# Designing a minibinder against a DUF2188 protein

The target is a bacterial DUF2188 domain-containing protein.

Target sequence: MEDKMPYKEYHLTINKQGCKVKKANAQKAVKVFSTKYSALQYARKLAKNQKAELVIHSSDGKIQDKRSFGNDPCPPKDKR

Starting binder: SKSSREAKEEYYDASDYISEKIKGDALFQRRLAKLVDKQFADYDAAKKAGSDALMVALIRNNIRDMDRLFAEFLRAKGQ

In silico complex, binder last:
Amino acid sequence: MEDKMPYKEYHLTINKQGCKVKKANAQKAVKVFSTKYSALQYARKLAKNQKAELVIHSSDGKIQDKRSFGNDPCPPKDKR
Amino acid sequence: SKSSREAKEEYYDASDYISEKIKGDALFQRRLAKLVDKQFADYDAAKKAGSDALMVALIRNNIRDMDRLFAEFLRAKGQ
């Protein structure tokens, strides 16, 4: 039974080992960068091309920002 | 919360735009990279301070710095 979600989400993390871009639920990073700029540019381009969501984590591991580049089947929460 | 979310969106839109326009210019790409490093550091500082107002102020300042960098690029390119 395959009920795992598809790869529609990428994560950009910043830590002592560098800046990593990886697929959701993946162990291995897609790519590792020495600068935040390079990682950000790669991650945003990748997410745009895949119409995926990009989750940006702060240095303490918490979510800093979340951006969607694909269609969202749920209504936006901006109608508050 | 909403204010910081809007500021972050503005930051990333500016960063995307400027990054695409300066593509191929290593000097200006390096300068933009330093501004991006500063933005992540400022985010961490504002989070530690627990201040959304500080977060918004720092992001807006970083957007202004990117806009100034881009103006320098345009002058250099158009000269």

All complexes here are computer models, and every binding outcome is a prediction drawn from them, not a measurement.

## The surface around target K36 and Y37

The first mutant makes two edits, L32I and V36E, in the starting binder, our initial template. In binder helix 2, L32 rests against target Y37, and V36 against target K36 and Y37. The pair is predicted to be harmful, and no reliable pose emerges. Placing a charge in a nonpolar contact may be costly, but the two effects cannot be separated.

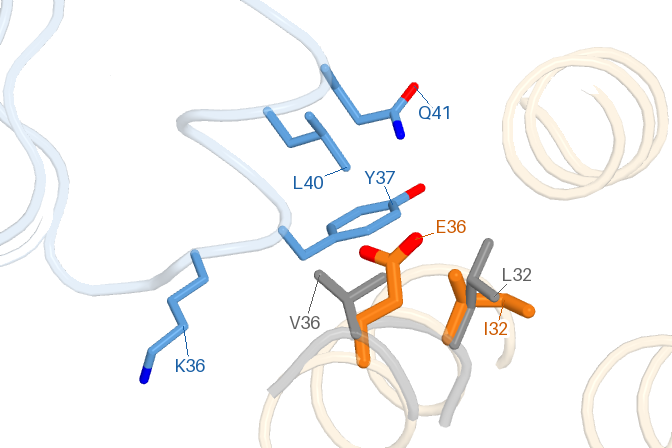
V36E and L32I are overlaid on the template's pose near target K36 and Y37, with old side chains gray, new ones orange and target residues blue. Dashes in these pictures mark polar contacts in a single prediction; some don't hold up in repeat predictions, and the text doesn't count them.

Next come A33Y and D37A. Binder A33 touches target Y37, while binder D37 forms a salt bridge with target K36. This mutant underperforms the template in silico and cannot be placed with confidence. Crowding by the tyrosine, loss of the charge pair, or both could be responsible.

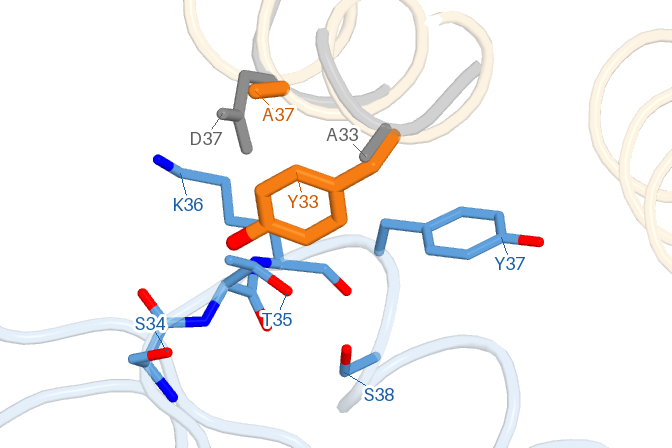
A33Y and D37A are laid onto the template's pose beside target T35, K36 and Y37.

A33D and V36D put aspartates at two binder positions that contact target Y37, with V36 also meeting target K36. The edits are predicted to be harmful. The binding geometry is uncertain, but carboxylates probably suit an aromatic face poorly, even with a lysine nearby.

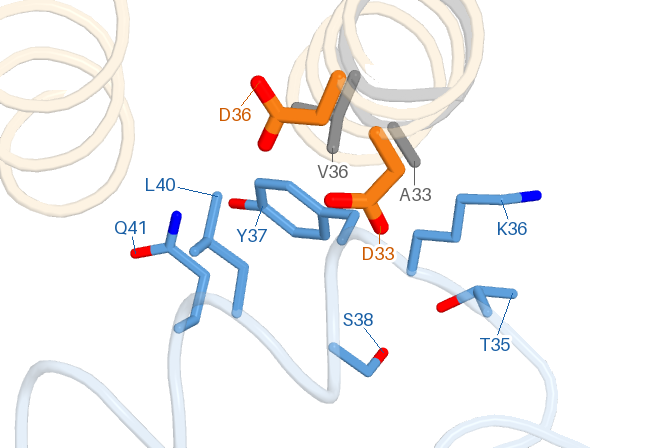
V36D and A33D are superimposed on the template's pose near target K36, Y37 and L40.

S19A and L32M involve both helices. Binder S19, in helix 1, hydrogen-bonds to target Y37 and Q41, and binder L32 leans on that same tyrosine. In silico, the mutant outperforms the template by a wide margin and takes its place. A19 now packs against target Y37 and Q41, while M32 keeps the tyrosine contact. Elsewhere, binder S15 gains a hydrogen bond to target Q41, binder Q29 reaches target Y37, and binder D13 loses its salt bridge to target R67. This patch may prefer nonpolar packing to hydrogen bonds that water can also supply, though neither edit is tested alone.

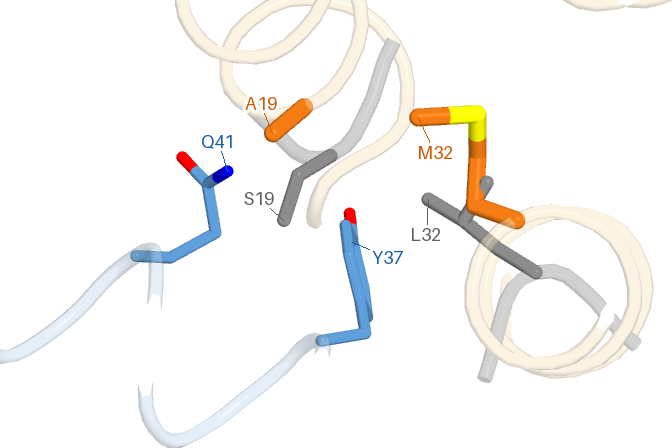
S19A and L32M are shown with target Y37 and Q41.

On this template, A19S restores the serine and Q29V alters helix 2. Both old residues touch target Y37, and A19 also touches target Q41. The combination is predicted to be very harmful. S19 recovers its hydrogen bonds and V29 still meets the tyrosine, but the binder shifts and its D37 loses the salt bridge to target K36. The result fits a preference for alanine at 19, although the valine may contribute.

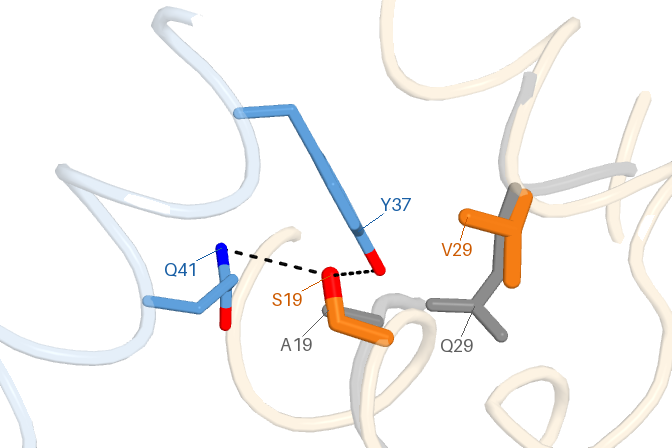
A19S and Q29V appear beside target Y37 and Q41.

## The target's 58–63 loop and neighboring strand

E9N and D44A remove two binder acids. E9, in helix 1, pairs with target R67, and D44, in helix 2, hydrogen-bonds to target S59. The mutant underperforms badly in silico. N9 makes a hydrogen bond to R67 in place of the salt bridge, A44 finds no lasting partner, and the pose moves. Either of the original polar contacts may help hold the binder in register.

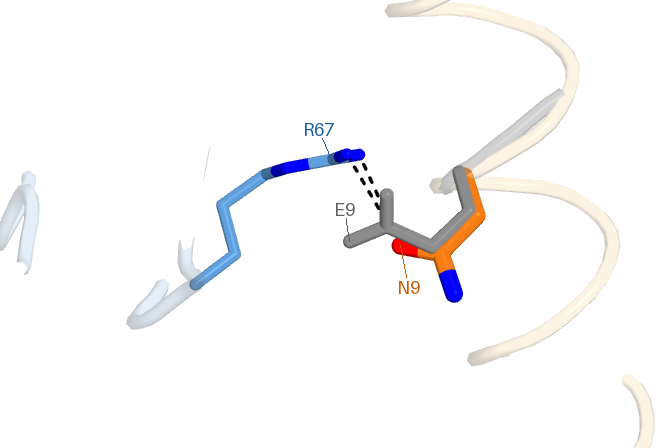
E9N is shown near target R67, with the template laid onto the mutant's pose.

Q29K and K47R both lie in helix 2. Binder Q29 contacts target Y37, whereas K47 has no stable target contact in the current template. Together they are predicted to be helpful, and this mutant becomes the template. K29 stays against the tyrosine, while R47 forms a salt bridge with target D60 and lies along target K62. Binder D13 also regains target R67, and binder D44 hydrogen-bonds to target S58. Arginine's broad charged group plausibly engages the loop more steadily, but the credit belongs to the pair.

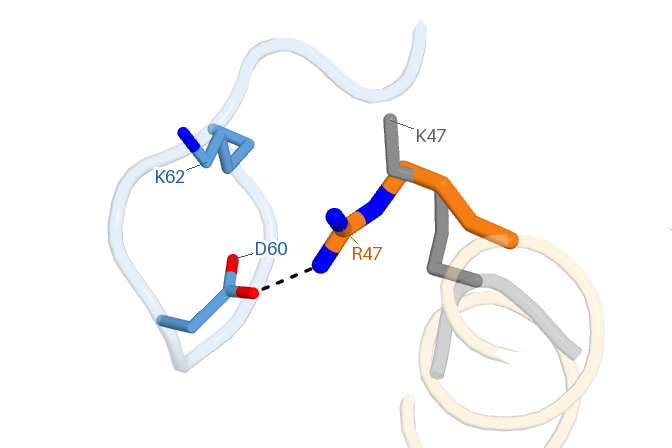
K47R is shown with target D60 and K62.

## The charged face of the target helix

The single edit D16T replaces a helix 1 aspartate that rests on target R44 and forms salt bridges with target R44 and K48. It is predicted to be very harmful. T16 only grazes target Q41 and R44, and binder K8 and Y12 lose their hydrogen bonds to target Q64. The loss traces to this one position, most likely because a neutral threonine cannot complement the two positive charges.

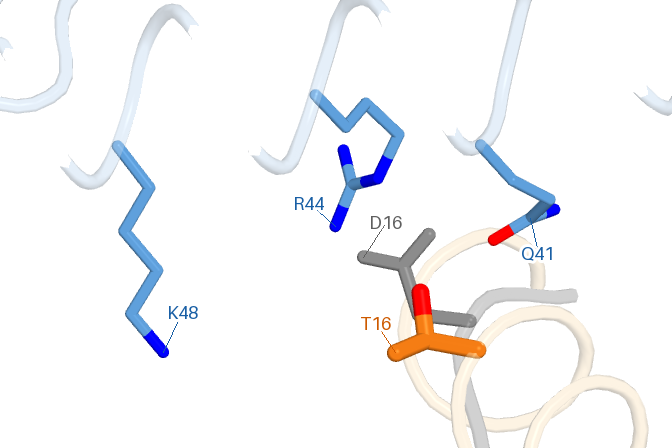
D16T appears among target Q41, R44 and K48.

D37P puts proline in helix 2, replacing the binder's salt-bridge partner for target K36. In silico the mutant greatly underperforms, with no trustworthy pose. Proline lacks both the charge and the backbone NH used in helical hydrogen bonding, so it may disturb the contact and the helix together.

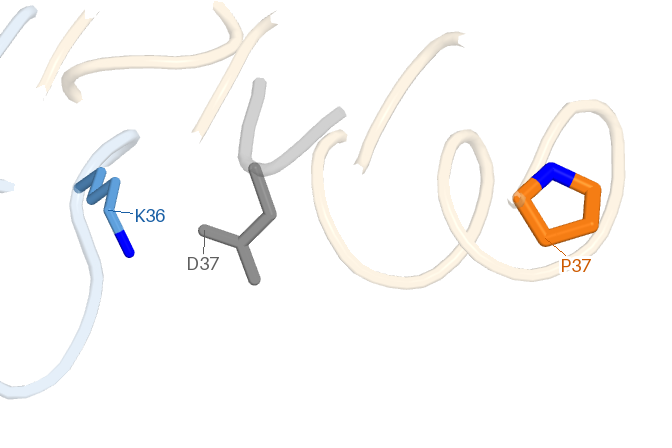
D37P is overlaid on the template's pose next to target K36.

Y17H and D37S change a helix 1 residue with no persistent target contact and, again, the aspartate paired with target K36. These edits are predicted to be strongly harmful. H17 remains unengaged, S37 hardly reaches the lysine, and the hydrogen bonds from binder K8 and Y12 to target Q64 disappear. The missing salt bridge is the simplest explanation, though an effect of H17 within the binder cannot be excluded.

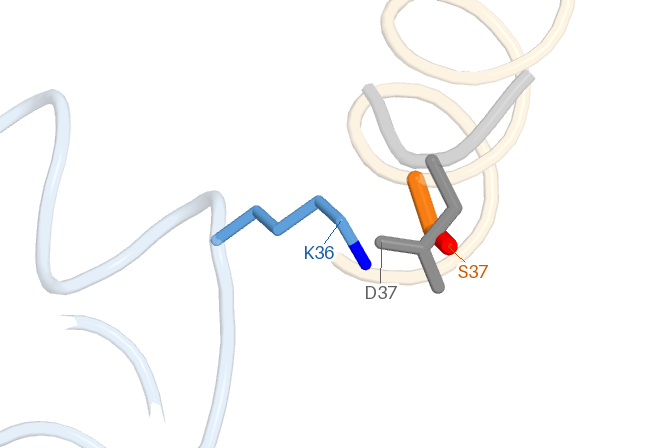
D37S is shown opposite target K36.

A19S now accompanies D37E. Binder A19 sits against target Y37 and Q41, and binder D37 pairs with target K36. The mutant underperforms in silico. E37 preserves the salt bridge and S19 hydrogen-bonds to target Y37, yet binder S15 loses its bond to target Q41 and binder K29 leaves the tyrosine. The serine may again be unfavorable, or the longer acid may fit less well.

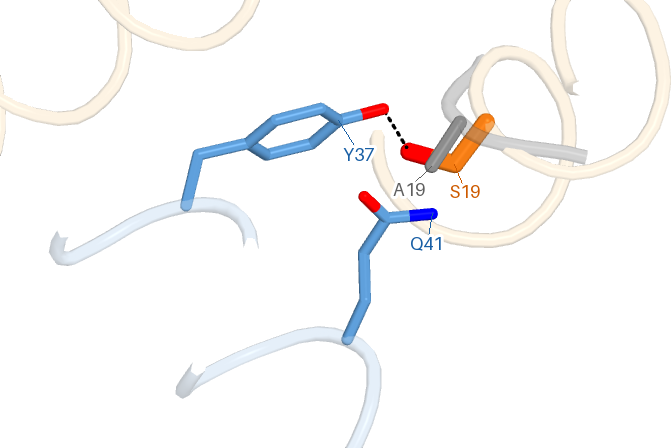
A19S is shown against target Y37 and Q41.

D37G and D44N neutralize two acids on helix 2. Binder D37 bridges to target K36, while binder D44 hydrogen-bonds to target S58 near the like charge of target D60. The change is predicted to be highly harmful, and the model yields no dependable arrangement. Any relief of repulsion at 44 may be outweighed by the lost salt bridge and glycine's tendency to loosen helices.

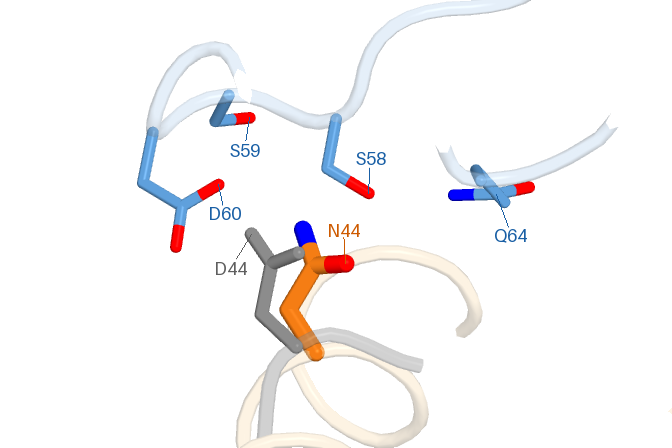
D44N is laid onto the template's pose near target S58, S59 and D60.

S15E and D16L move a negative charge one place along helix 1. In the template, S15 hydrogen-bonds to target Q41, and D16 pairs with target R44 and K48. This mutant underperforms severely in silico. E15 keeps the Q41 bond and bridges to R44, but L16 settles against target K45, and the shifted pose separates binder Y12 from target I56. An acid next door apparently cannot stand in for D16, at least with leucine beside it.

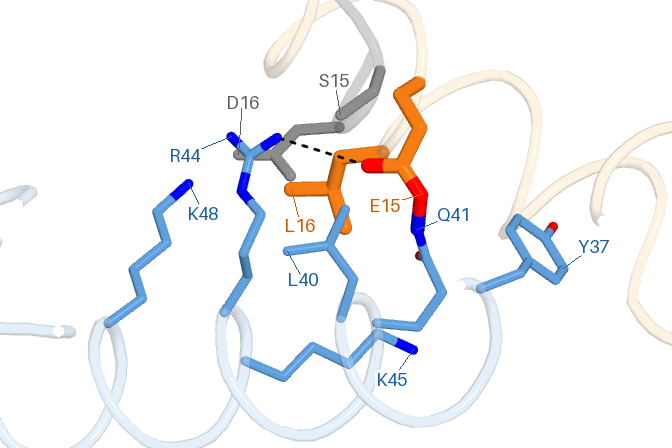
D16L and S15E are shown with target Q41, R44, K45 and K48.

## The surface around target I14, I56 and Q64

F40N replaces a helix 2 phenylalanine nestled against target I14, K36, I56 and Q64. On its own, the edit is predicted to be very harmful. No convincing pose remains, probably because a small polar amide cannot cover the two isoleucines as the ring does.

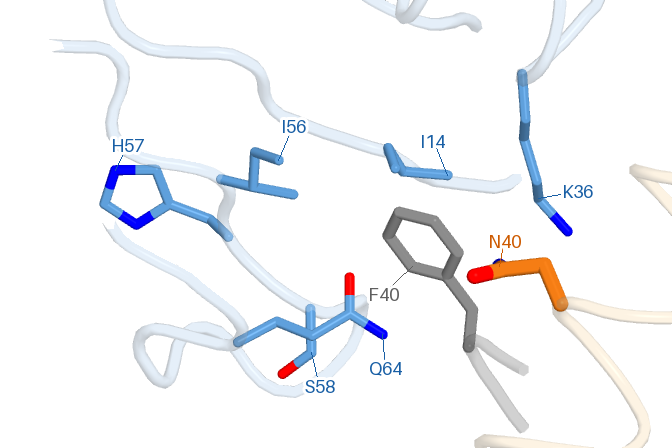
F40N is shown among target I14, K36, I56 and Q64.

F40Q and R47E replace that same ring and the binder arginine that contacts target D60 and K62. The mutant underperforms by a large margin in silico, and its placement is unresolved. Glutamine likely gives up hydrophobic packing, while E47 could repel target D60.

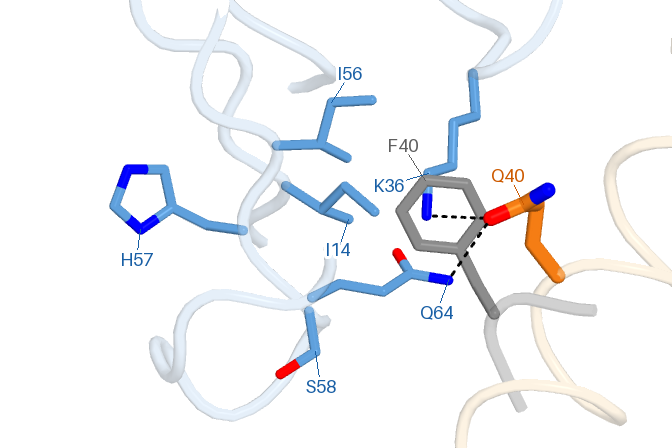
F40Q appears with target I14, K36, I56 and Q64.

Y43V shortens a helix 2 residue that lies against target Q64 and hydrogen-bonds to its backbone. The mutant outperforms the template in silico, and the edit is kept. V43 still touches Q64, and binder F40 gains a backbone hydrogen bond to that glutamine. Binder K8 and E9 gain packing on target D65 and R67, respectively. Meanwhile, binder Y12 loses its contacts with target Q64 and D65, and binder K29 leaves target Y37. The smaller side chain may let the helices settle more comfortably, but these mixed changes do not clearly explain the gain.

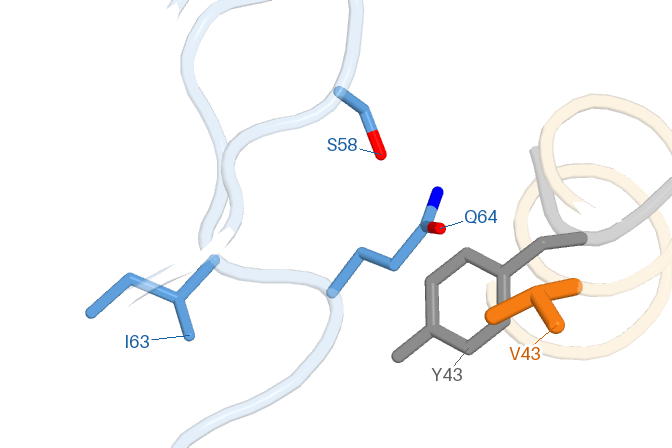
Y43V is shown beside target S58, I63 and Q64.

## The interface as a whole

The best design carries S19A, L32M, Q29K, Y43V and K47R. It far outperforms the starting binder in silico, and its interface is modeled with confidence.

Final binder: SKSSREAKEEYYDASDYIAEKIKGDALFKRRMAKLVDKQFADVDAARKAGSDALMVALIRNNIRDMDRLFAEFLRAKGQ

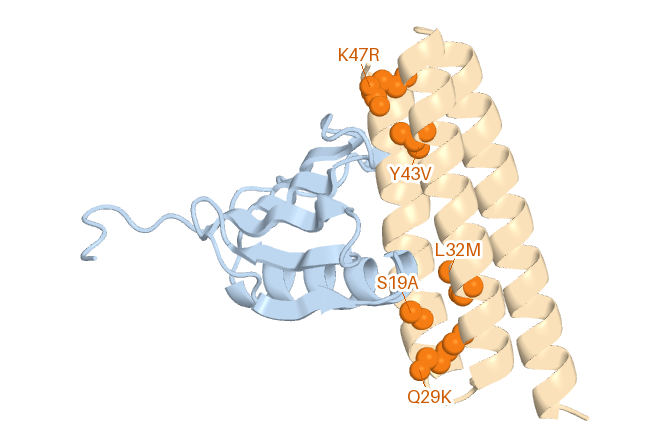
The whole final complex shows the target in pale blue and the binder in pale orange, with side chains that differ from the start as orange spheres.

The predictions favor nonpolar packing flanked by complementary charges. The clearest evidence, from single edits, supports a large hydrophobic ring at binder position 40, covering target I14 and I56, and an aspartate at 16, facing target R44 and K48. Aspartate is also favored at binder position 37, opposite target K36: every mutant replacing it underperforms in silico, though most carry a second edit.

Around target Y37, the models prefer nonpolar binder residues: alanine at 19 and 33, methionine at 32 and valine at 36. Toward the target's loop and strand, they favor a compact valine at binder position 43 and, on the evidence of paired edits, arginine at 47 with acids retained at 9 and 44.

The predictions argue against acids at binder positions 33 and 36, polar amides at 40, neutral residues at 16 or 37, and proline or glycine at 37 within helix 2. An added hydrogen bond, as with serine at 19, is not by itself a reason to expect tighter binding.